Designing an antibody against a bacterial nicotinate-nucleotide adenylyltransferase

The starting design is an antibody Fv that sits against helices, strands and loops of a probable nicotinate-nucleotide adenylyltransferase from Bacillota.

Target sequence: MSPIGIYGGSFDPIHLGHLLLAESAREELSLDQVIFVPALQSPFKGHPPLVTGEEREEMIKLAVEDNKFLTVSGVELKRRPPSYTIDTLQYFNRVSPEQELYLLMGQDSLDDLMDWYKFEEIFLLAKIAVGARPGFPQTLPKALEKYKNLSRESRGIIFFTNPNIDISSSQIRERIRNRNSVRYWLPSRVLSYIEEKKLYL

Starting design: VH: EVQLQQSGPDLVKPGASVKISCKTSGYTFNGYRMHWVKQSHGKSLEWIGGISPSKGTTSYNQKFKDKATMTVDKSSSTGYMELRSLTSEDSAVYYCTRFEFNIKTAEEVEYWGQGTLVTVSS VL: DIQMTQTTSSLSASLGDRVTITCSASQGISYFVNWYQQKPDGTVKLLIYYAFSKASGVPSRFSGSGSGTDYSLTISNLEPEDIATYYCQQDYSDLRTFGGGTKLEIK

Backbone model:
């Protein structure tokens, strides 16, 4: 069976940068599905996400509703904190044991990977695929160098080509707080949801 | 409709072997592992092992490693479990099961065969 | 091996009651617990997987809860067809193990 991609993050909110990374990975790695997994809270951030997990999950549903290859799982939202990526990978390994897992991330997450709870065990459950931004060096922290020298057919860390989109959730939150437009920064249905629920003000 | 159809009951002599079949009909055979479970009369369920239909790889409960052998035939969508060197302690109902999970719909189903009664004569 | 303990082997309740069946693991199992219903005729059915997720076609009166080592199955409005034995089962390790079962009888 074709592999599945697991894309974890706060998605606070989800935006076109996230969607482009997911779609790029899906195409280049021939994934059956890419599953967005909103976090309840990150063990690396000093604060919880600004909106509820249920609201973030709903925004992701709206963002991907017309793409048959993209979906969302609330599995991390059901767990008591702290919720770790290794537990999420174990979950998908149990419910889809015949499909290989790719853990998808951007460069920023790769730079922090060695600090993740049981990060070495992640490589036992998934291959790691990192979106490479055109015009930026592909950097690998020294602690992870033993994992780089691998093909797409083996375990470890691989890079895939990702459009260079300078959009972040922080920029979107700041623009909303300042009453600036975020139209075209995220899908229109997500924008409508944010406005209806008065999120990030 | 997905069904797991098991072979009928067997009465066997001590020291003999028995081979139980489990045929999958309805949906896709190759996507998920087939598991085997033992239940002695009046007792709890015991997991025997699981087998991947696509890869043929197996995992066994160590208690059953020398007792049971699981195989699959992908062309007939049928799994098999052979029990050897039978004793009265092997008298039980044996089930095959398959877990299915649809990632897009988040729907999960586990299918169970009807059970196969094996009776080892004293 | 991870042992699963259901300390209540038999339980009686009236129709319409809220019933809770408990299960304890010998170590933390990170929500990797399933709940099964076995009818008197031997038919076995998955009710709950991953501690709280209802399997397809399972009535809304069934729910799961818990964390760490301690997990529960709840039936919020007992119906006649719920006469069965209920088993918990862990799949955290490669060796899957079942609890001893809790037989539910209706008064």
């Amino acid at each position: 069976m074709s592999p599945i991609g697991i894309y974890g993050g706060s998605f606070d909110p989800i935006h076109l940068g996230h969607l482009l990374l997911a779609e790029s990975a899906r195409e280049e790695l021939s994934l059956d599905q890419v599953i967005f997994v909103p976090a309840l809270q990150s063990p690396f951030k000093g604060h919880p996400p600004l909106v509820t997990g249920e609201e973030r999950e709903e925004m992701i549903k709206l963002a991907v509703e017309d793409n048959k290859f993209l979906t969302v799982s609330g599995v991390e939202l059901k767990r008591r904190p702290p919720s770790y990526t290794i537990d999420t990978l174990q979950y998908f390994n149990r419910v889809s044991p015949e499909q290989e897992l790719y853990l998808l991330m951007g460069q920023d997450s790769l730079d922090d990977l060695m600090d993740w709870y049981k990060f070495e065990e992640i490589f036992l459950l998934a291959k790691i695929a990192v979106g490479a931004r055109p015009g930026f060096p592909q950097t690998l922290p020294k602690a992870l160098e033993k994992y780089k020298n691998l093909s797409r057919e083996s375990r470890g860390i691989i890079f895939f080509t990702n459009p260079n989109i300078d959009i972040s959730s922080s920029q979107i939150r700041e623009r909303i707080r300042n009453r600036n437009s975020v139209r075209y920064w995220l899908p229109s249905r997500v924008l409508s949801y944010i406005e209806e629920k008065k999120l990030y003000l | 409709e997905v069904q797991l159809q098991q072979s009928g009951p067997d009465l066997v002599k001590p020291g003999a072997s028995v081979k139980i079949s489990c045929k999958t009909s309805g949906y896709t055979f190759n996507g998920y592992r087939m598991h085997w479970v033992k239940q002695s009369h009046g007792k709890s369920l015991e997991w025997i092992g699981g087998i991947s239909p696509s890869k043929g790889t197996t995992s066994y409960n160590q208690k059953f490693k020398d007792k049971a052998t699981m195989t699959v035939d992908k062309s007939s969508s049928t799994g098999y479990m052979e029990l050897r060197s039978l004793t009265s302690e092997d008298s039980a109902v044996y089930y095959c099961t398959r877990f299915e999970f649809n990632i897009k719909t988040a729907e999960e189903v586990e299918y169970w065969g009807q059970g196969t009664l094996v009776t080892v004569s004293s | 091996d991870i042992q699963m303990t259901q300390t209540t082997s038999s339980l009686s309740a009236s129709l319409g009651d809220r019933v809770t069946i408990t299960c304890s693991a010998s170590q933390g199992i990170s929500y990797f617990v399933n709940w099964y219903q076995q009818k008197p005729d031997g038919t076995v059915k998955l009710l709950i997987y991953y501690a709280f997720s209802k399997a397809s076609g399972v009535p809304s009166r069934f729910s799961g809860s818990g964390s760490g080592t301690d997990y529960s199955l709840t039936i919020s409005n007992l119906e006649p067809e719920d006469i069965a034995t209920y088993y918990c089962q862990q799949d955290y390790s490669d060796l899957r193990t079942f609890g001893g079962g809790t037989k539910l009888e209706i008064k």

Numbering is sequential along each chain and follows no antibody scheme. Heavy-chain CDR-H3 lies against target Ile4, Gln33, Ile35 and Val95, while CDR-H2 hydrogen-bonds to target Glu98. The light-chain loops meet the target around Lys78, Arg79, Tyr91 and Arg94. Every structure and outcome here is a model's prediction, with nothing measured in a lab.

1. Light-chain Tyr50, in CDR-L2, rests against target Val75 and Tyr91 and hydrogen-bonds to target Arg79. What does the replacement Y50W do? Prediction: This design comes out far behind the start, and the model cannot place it on the target with confidence. Tryptophan is aromatic too, but its greater bulk and lack of a hydroxyl probably suit this site poorly.

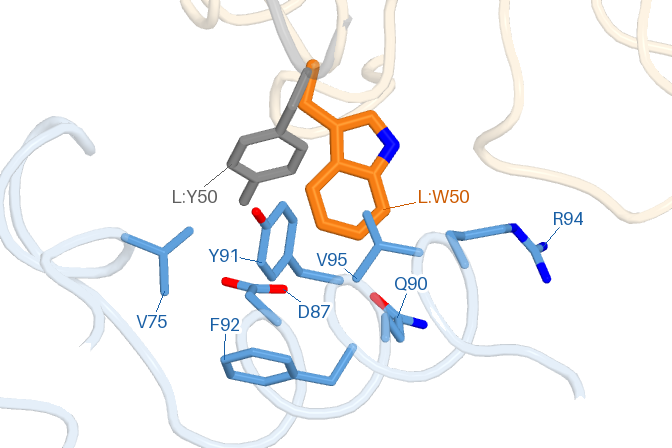
Light-chain Y50W is laid onto the earlier pose near target Val75, Tyr91 and Arg94, with the old side chain gray, the new one orange and target residues blue. Here and below, any dashes link polar atoms that lie close in one sampled model; the description keeps to bonds found in a majority of the models.

2. In CDR-L1, light-chain Tyr31 lies along target Arg79 and hydrogen-bonds to the backbone of target Arg80. How does Y31V fare? Prediction: It falls far behind the starting design. No reliable arrangement of the complex emerges. Valine has no hydroxyl to offer the target backbone and is likely too short to cover the arginine.

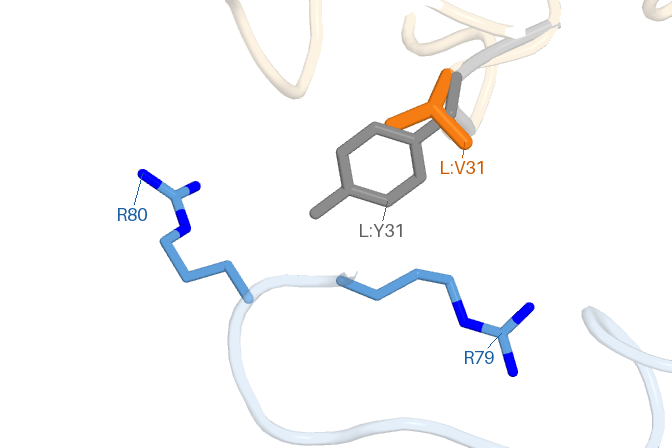
Light-chain Y31V is overlaid on the earlier pose beside target Arg79 and Arg80.

3. Heavy-chain Asn30, in CDR-H1, makes no consistent contact with the target. What comes of lengthening it with N30Q? Prediction: The design comes out about level with the start, which remains the best design so far. Glutamine only grazes target Glu98, apparently too lightly to matter.

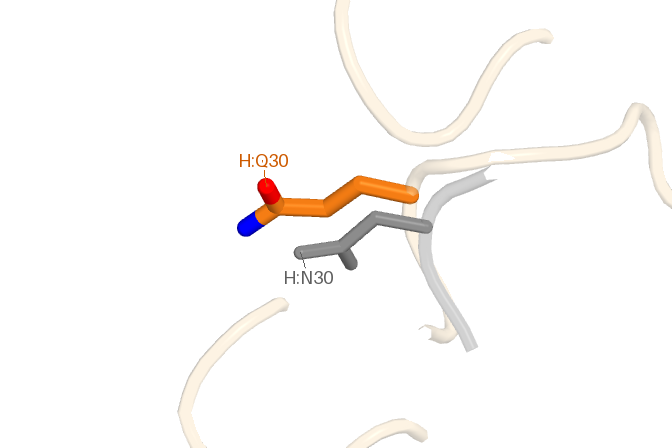
Heavy-chain N30Q is shown with no target residue close enough to draw.

4. Light-chain Asp91, in CDR-L3, sits against target Arg94 and hydrogen-bonds to it through its own backbone. What happens with D91E, which keeps the negative charge? Prediction: The result is far behind the start, with no dependable placement on the target. Keeping the charge is evidently not enough. The longer, more flexible acid may disturb how the loop meets the arginine.

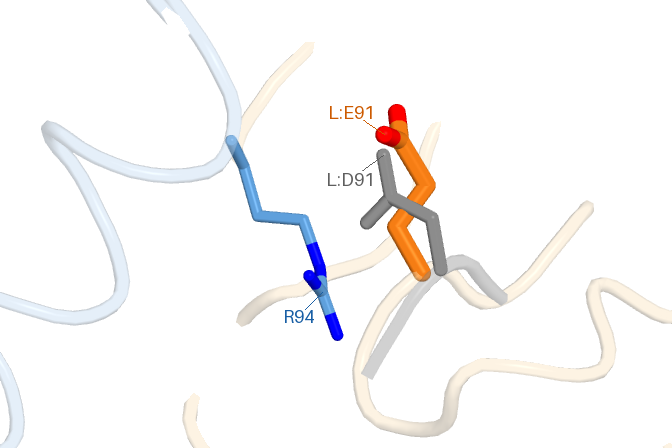
Light-chain D91E is laid onto the earlier pose next to target Arg94.

5. What if Y50L puts leucine in place of light-chain Tyr50, which contacts target Val75, Arg79 and Tyr91? Prediction: This design trails the start by a wide margin, and its position on the target is uncertain. Leucine is hydrophobic but has neither the flat ring nor the hydroxyl, suggesting that a greasy side chain alone does not satisfy this site.

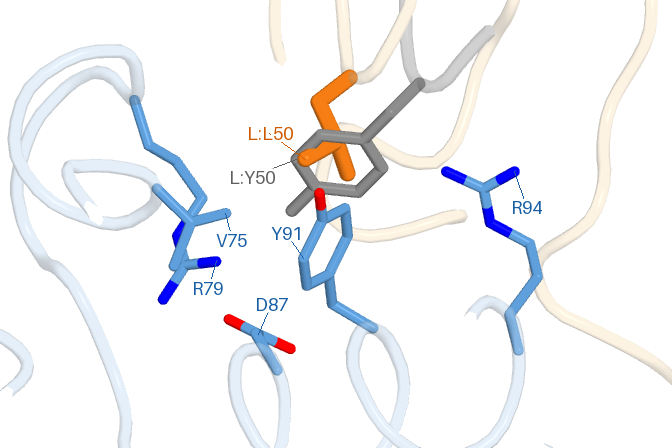
Light-chain Y50L appears with target Val75, Arg79 and Tyr91.

6. Heavy-chain Ile103, in CDR-H3, nestles against the target's strand residues Ile4, Gln33 and Ile35. How does I103M compare? Prediction: It lands far behind, so the start is still the best design so far. The model finds no convincing fit. A long, flexible methionine may sit less well on these strands than a more compact side chain.

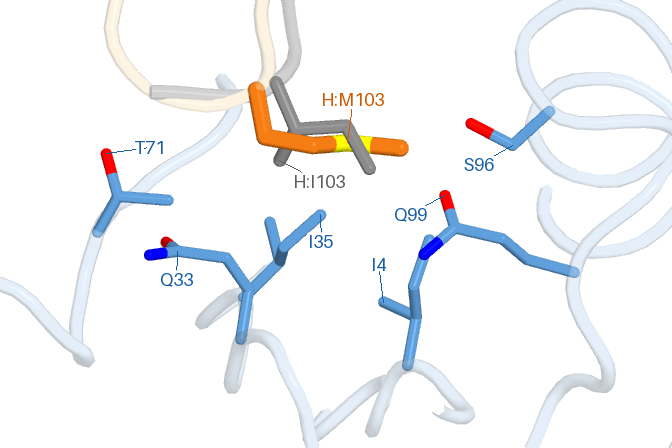
Heavy-chain I103M is shown near target Ile4, Gln33 and Ile35.

7. The replacement I103P puts proline at the same heavy-chain position, where isoleucine meets target Ile4, Gln33 and Ile35. What follows? Prediction: The design comes out ahead of the start and becomes the best design so far. Proline itself rests on target Gln33. Nearby, heavy-chain Phe101 gains contact with target Ile35 and Phe92, and the backbone of heavy-chain Lys104 hydrogen-bonds to target Thr71. Heavy-chain Arg33 loses touch with target Pro97, as does light-chain Phe32 with target Gln90. Proline restricts the backbone, so it may hold CDR-H3 in a shape that presents its neighbors better. I103P is carried forward.

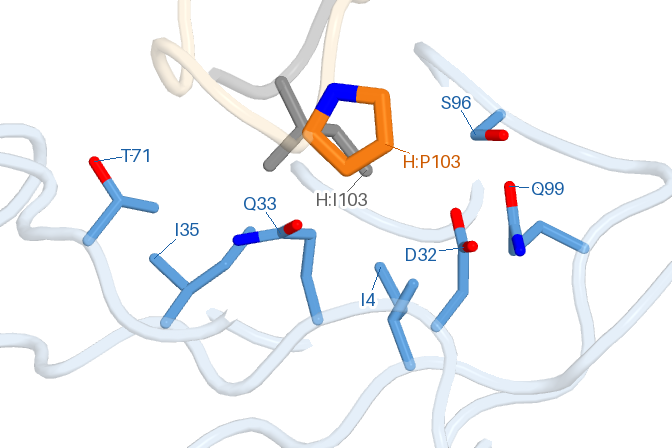
Heavy-chain I103P is shown with target Ile4, Gln33, Ile35 and Thr71.

8. Light-chain Tyr50 now lies against target Val75, Arg79 and Tyr91, still hydrogen-bonding to the arginine. What is the effect of Y50M? Prediction: It ends up far behind the I103P design, without a trustworthy pose. Methionine, like tryptophan and leucine, cannot reproduce tyrosine's combination of ring and hydroxyl, which is probably what this site favors.

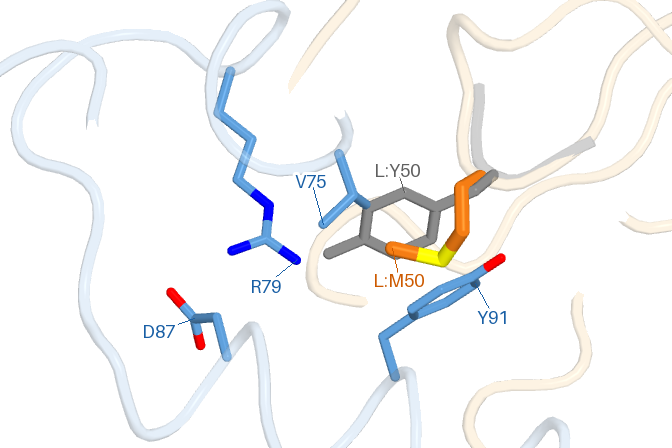
Light-chain Y50M appears among target Val75, Arg79, Asp87 and Tyr91.

9. Heavy-chain Ser52, in CDR-H2, hydrogen-bonds to target Glu98. What does swapping its hydroxyl for an amide with S52N do? Prediction: The design is roughly even with the best design so far and is not kept. Asparagine also bonds to target Glu98, but heavy-chain Ser54 loses its bond to that residue. The amide seems to be an adequate donor that adds no advantage.

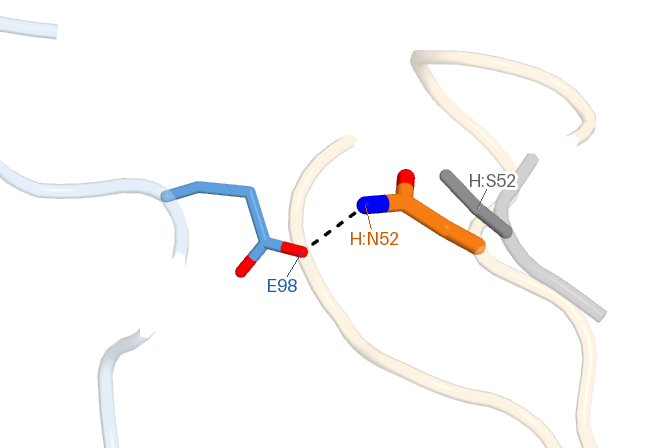
Heavy-chain S52N is shown beside target Glu98.

10. Heavy-chain Asn30 still has no regular partner on the target. How does N30H fare? Prediction: Little changes, and asparagine stays. Histidine also makes no lasting contact, which may explain the tie. Elsewhere, the backbone of light-chain Tyr92 loses its hydrogen bond to target Arg94 without evident cost.

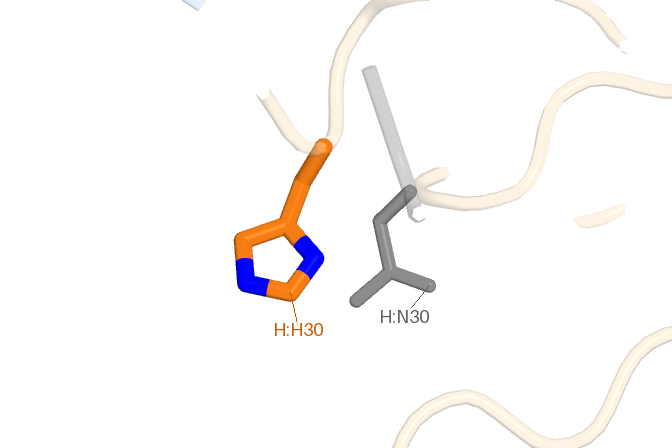
Heavy-chain N30H appears with no target residue in drawing range.

11. In the best design so far, light-chain Asp91 meets target Arg94 only through a hydrogen bond from its backbone. What happens with D91Y? Prediction: This design moves ahead and becomes the best design so far. The new tyrosine keeps the backbone bond and also lies against target Arg94. An aromatic ring offers a broad face to arginine's flat, positively charged end, a plausible source of the gain. Given the glutamate result, shape seems to count for more here than negative charge. Light-chain D91Y is carried forward with heavy-chain I103P.

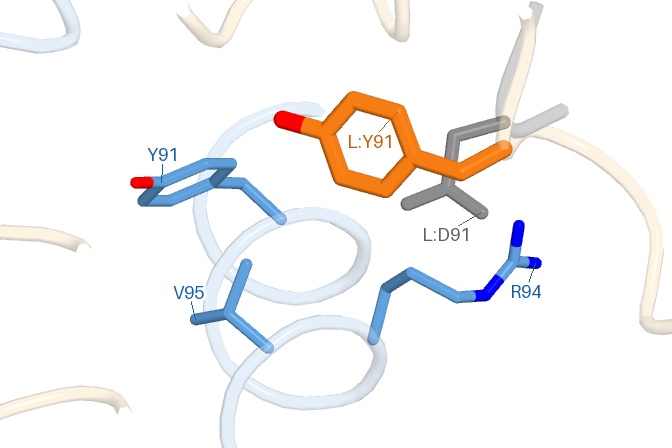
Light-chain D91Y is shown with target Tyr91, Arg94 and Val95.

12. Heavy-chain Asn30 now just brushes target Met1. What does a positive charge from N30K do? Prediction: It finishes about level with the best design so far and is set aside. Lysine makes no stable contact, so its charge probably finds no partner on the target.

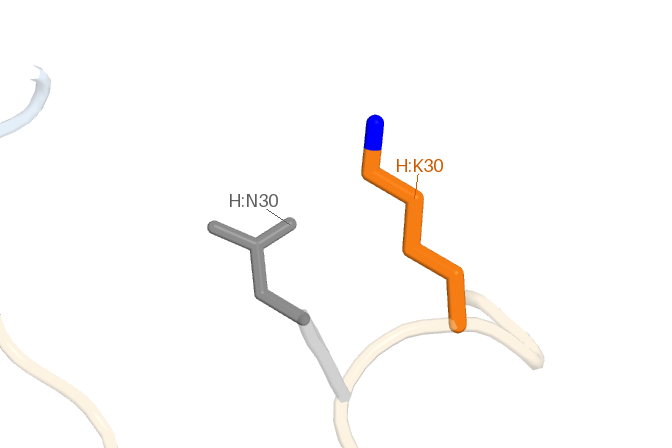
Heavy-chain N30K is shown with the old binder laid onto the new pose and no target residue near enough to draw.

13. Heavy-chain Ala106, in CDR-H3, tucks against target Ile35 and Ser73. How does the larger side chain of A106I compare? Prediction: The design comes out behind the best design so far, so alanine stays. Isoleucine touches the same residues, but the loop's other contacts shift. Heavy-chain Phe101 loses target Ile35 and Ser96, and the backbone bond to target Thr71 passes from heavy-chain Lys104 to Pro103. Heavy-chain Lys104 gains hydrogen bonds to target Gln33 and the backbone of target Lys68. The added bulk likely nudges the loop, and the new bonds do not seem to repay the lost packing.

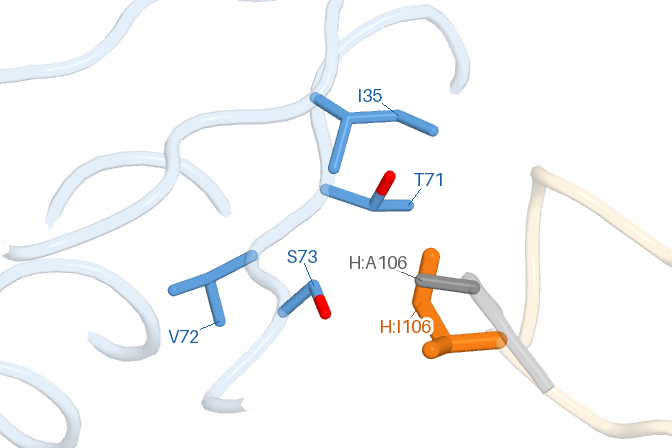
Heavy-chain A106I appears beside target Ile35, Thr71, Val72 and Ser73.

14. Heavy-chain Ser52 still hydrogen-bonds to target Glu98. What does S52N do now that light-chain D91Y is present? Prediction: Neither ahead nor behind, it leaves the best design so far in place. This time asparagine only skims target Glu98, while heavy-chain Lys55 goes from resting on that glutamate to forming a salt bridge with it. The changes may offset each other.

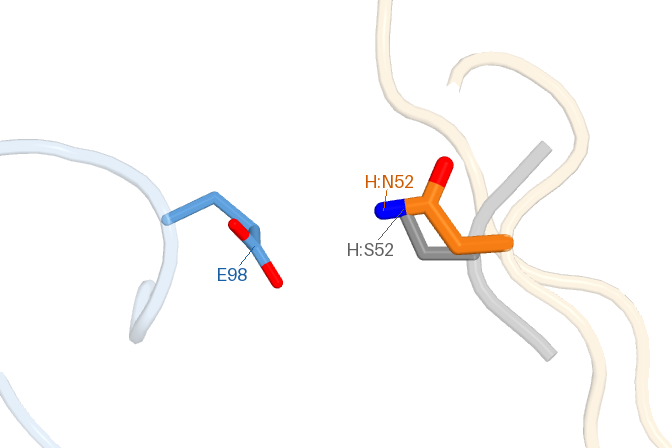
Heavy-chain S52N is drawn next to target Glu98.

15. What if N30L makes heavy-chain Asn30, with its faint touch on target Met1, hydrophobic? Prediction: The outcome is essentially a tie with the best design so far, and the replacement is dropped. Leucine settles on no target residue, so it presumably adds no useful packing.

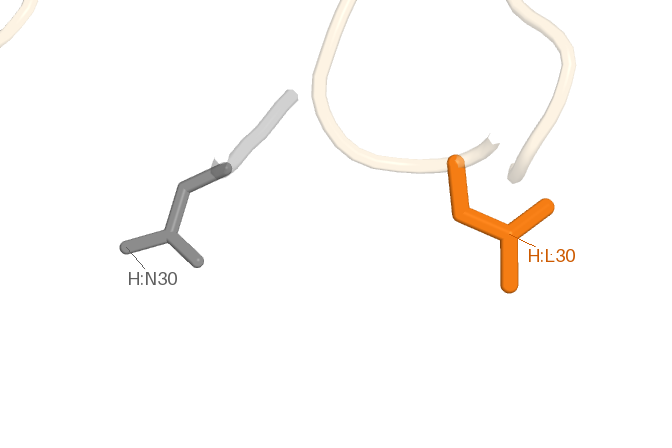
Heavy-chain N30L is shown with the old binder overlaid on the new pose and no target residue within drawing distance.

16. Heavy-chain Thr57, in CDR-H2, has no persistent contact with the target. How does T57H fare? Prediction: It comes out on a par with the best design so far, and threonine stays. Histidine does not engage the target consistently either, which probably explains the lack of effect.

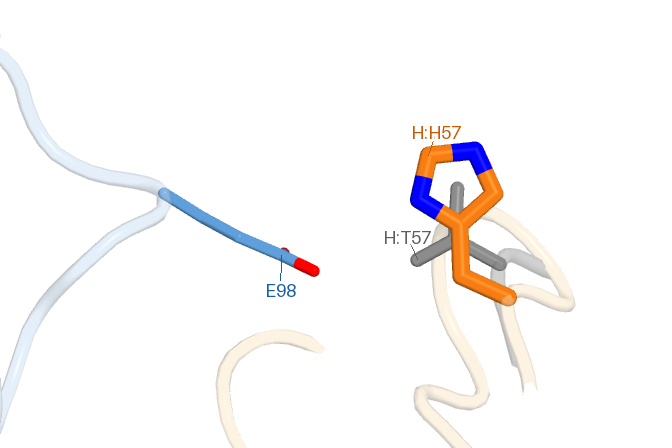
Heavy-chain T57H is shown with target Glu98.

The best design overall carries heavy-chain I103P and light-chain D91Y. It comes out far ahead of the start in the prediction, and its interface is modelled with confidence.

Final design: VH: EVQLQQSGPDLVKPGASVKISCKTSGYTFNGYRMHWVKQSHGKSLEWIGGISPSKGTTSYNQKFKDKATMTVDKSSSTGYMELRSLTSEDSAVYYCTRFEFNPKTAEEVEYWGQGTLVTVSS VL: DIQMTQTTSSLSASLGDRVTITCSASQGISYFVNWYQQKPDGTVKLLIYYAFSKASGVPSRFSGSGSGTDYSLTISNLEPEDIATYYCQQYYSDLRTFGGGTKLEIK

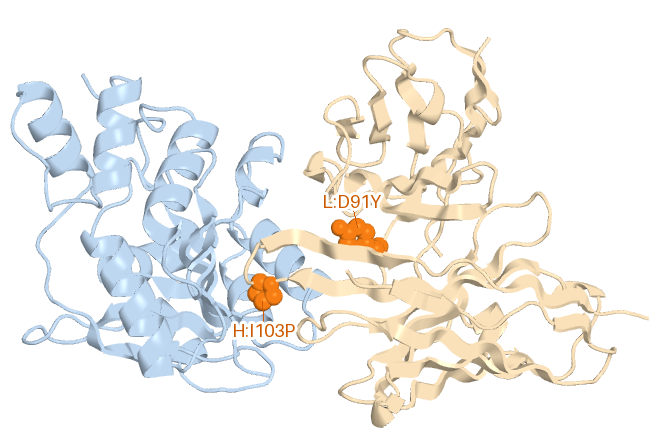
The final complex has the target in pale blue and the binder in pale orange, with heavy-chain I103P and light-chain D91Y as orange spheres.

What does this target want from a binder? On the light-chain side, the predictions favor aromatic rings against its arginines: light-chain Tyr31 and Tyr50 at target Arg79, and light-chain Phe32 and Tyr91 at target Arg94. Hydrogen bonds accompany this packing, including those from the CDR-L3 backbone to target Arg94.

On the heavy-chain side, they favor proline at 103 and a small alanine at 106, which appear to let heavy-chain Phe101 settle against target Ile35, Phe92, Val95 and Ser96. Heavy-chain Phe99, Lys104 and Glu108 extend this surface, though they, heavy-chain Phe101 and light-chain Phe32 are untested by replacement. Near target Glu98, serine and asparagine serve about equally at heavy-chain 52, and the replacements tried at heavy-chain 30 and 57 make little difference.

The predictions argue against giving up light-chain Tyr31 or Tyr50, and against glutamate at light-chain 91, methionine at heavy-chain 103 or isoleucine at heavy-chain 106. They favor side chains that fit the local surface and preserve their neighbors' packing, even when these look little like the originals.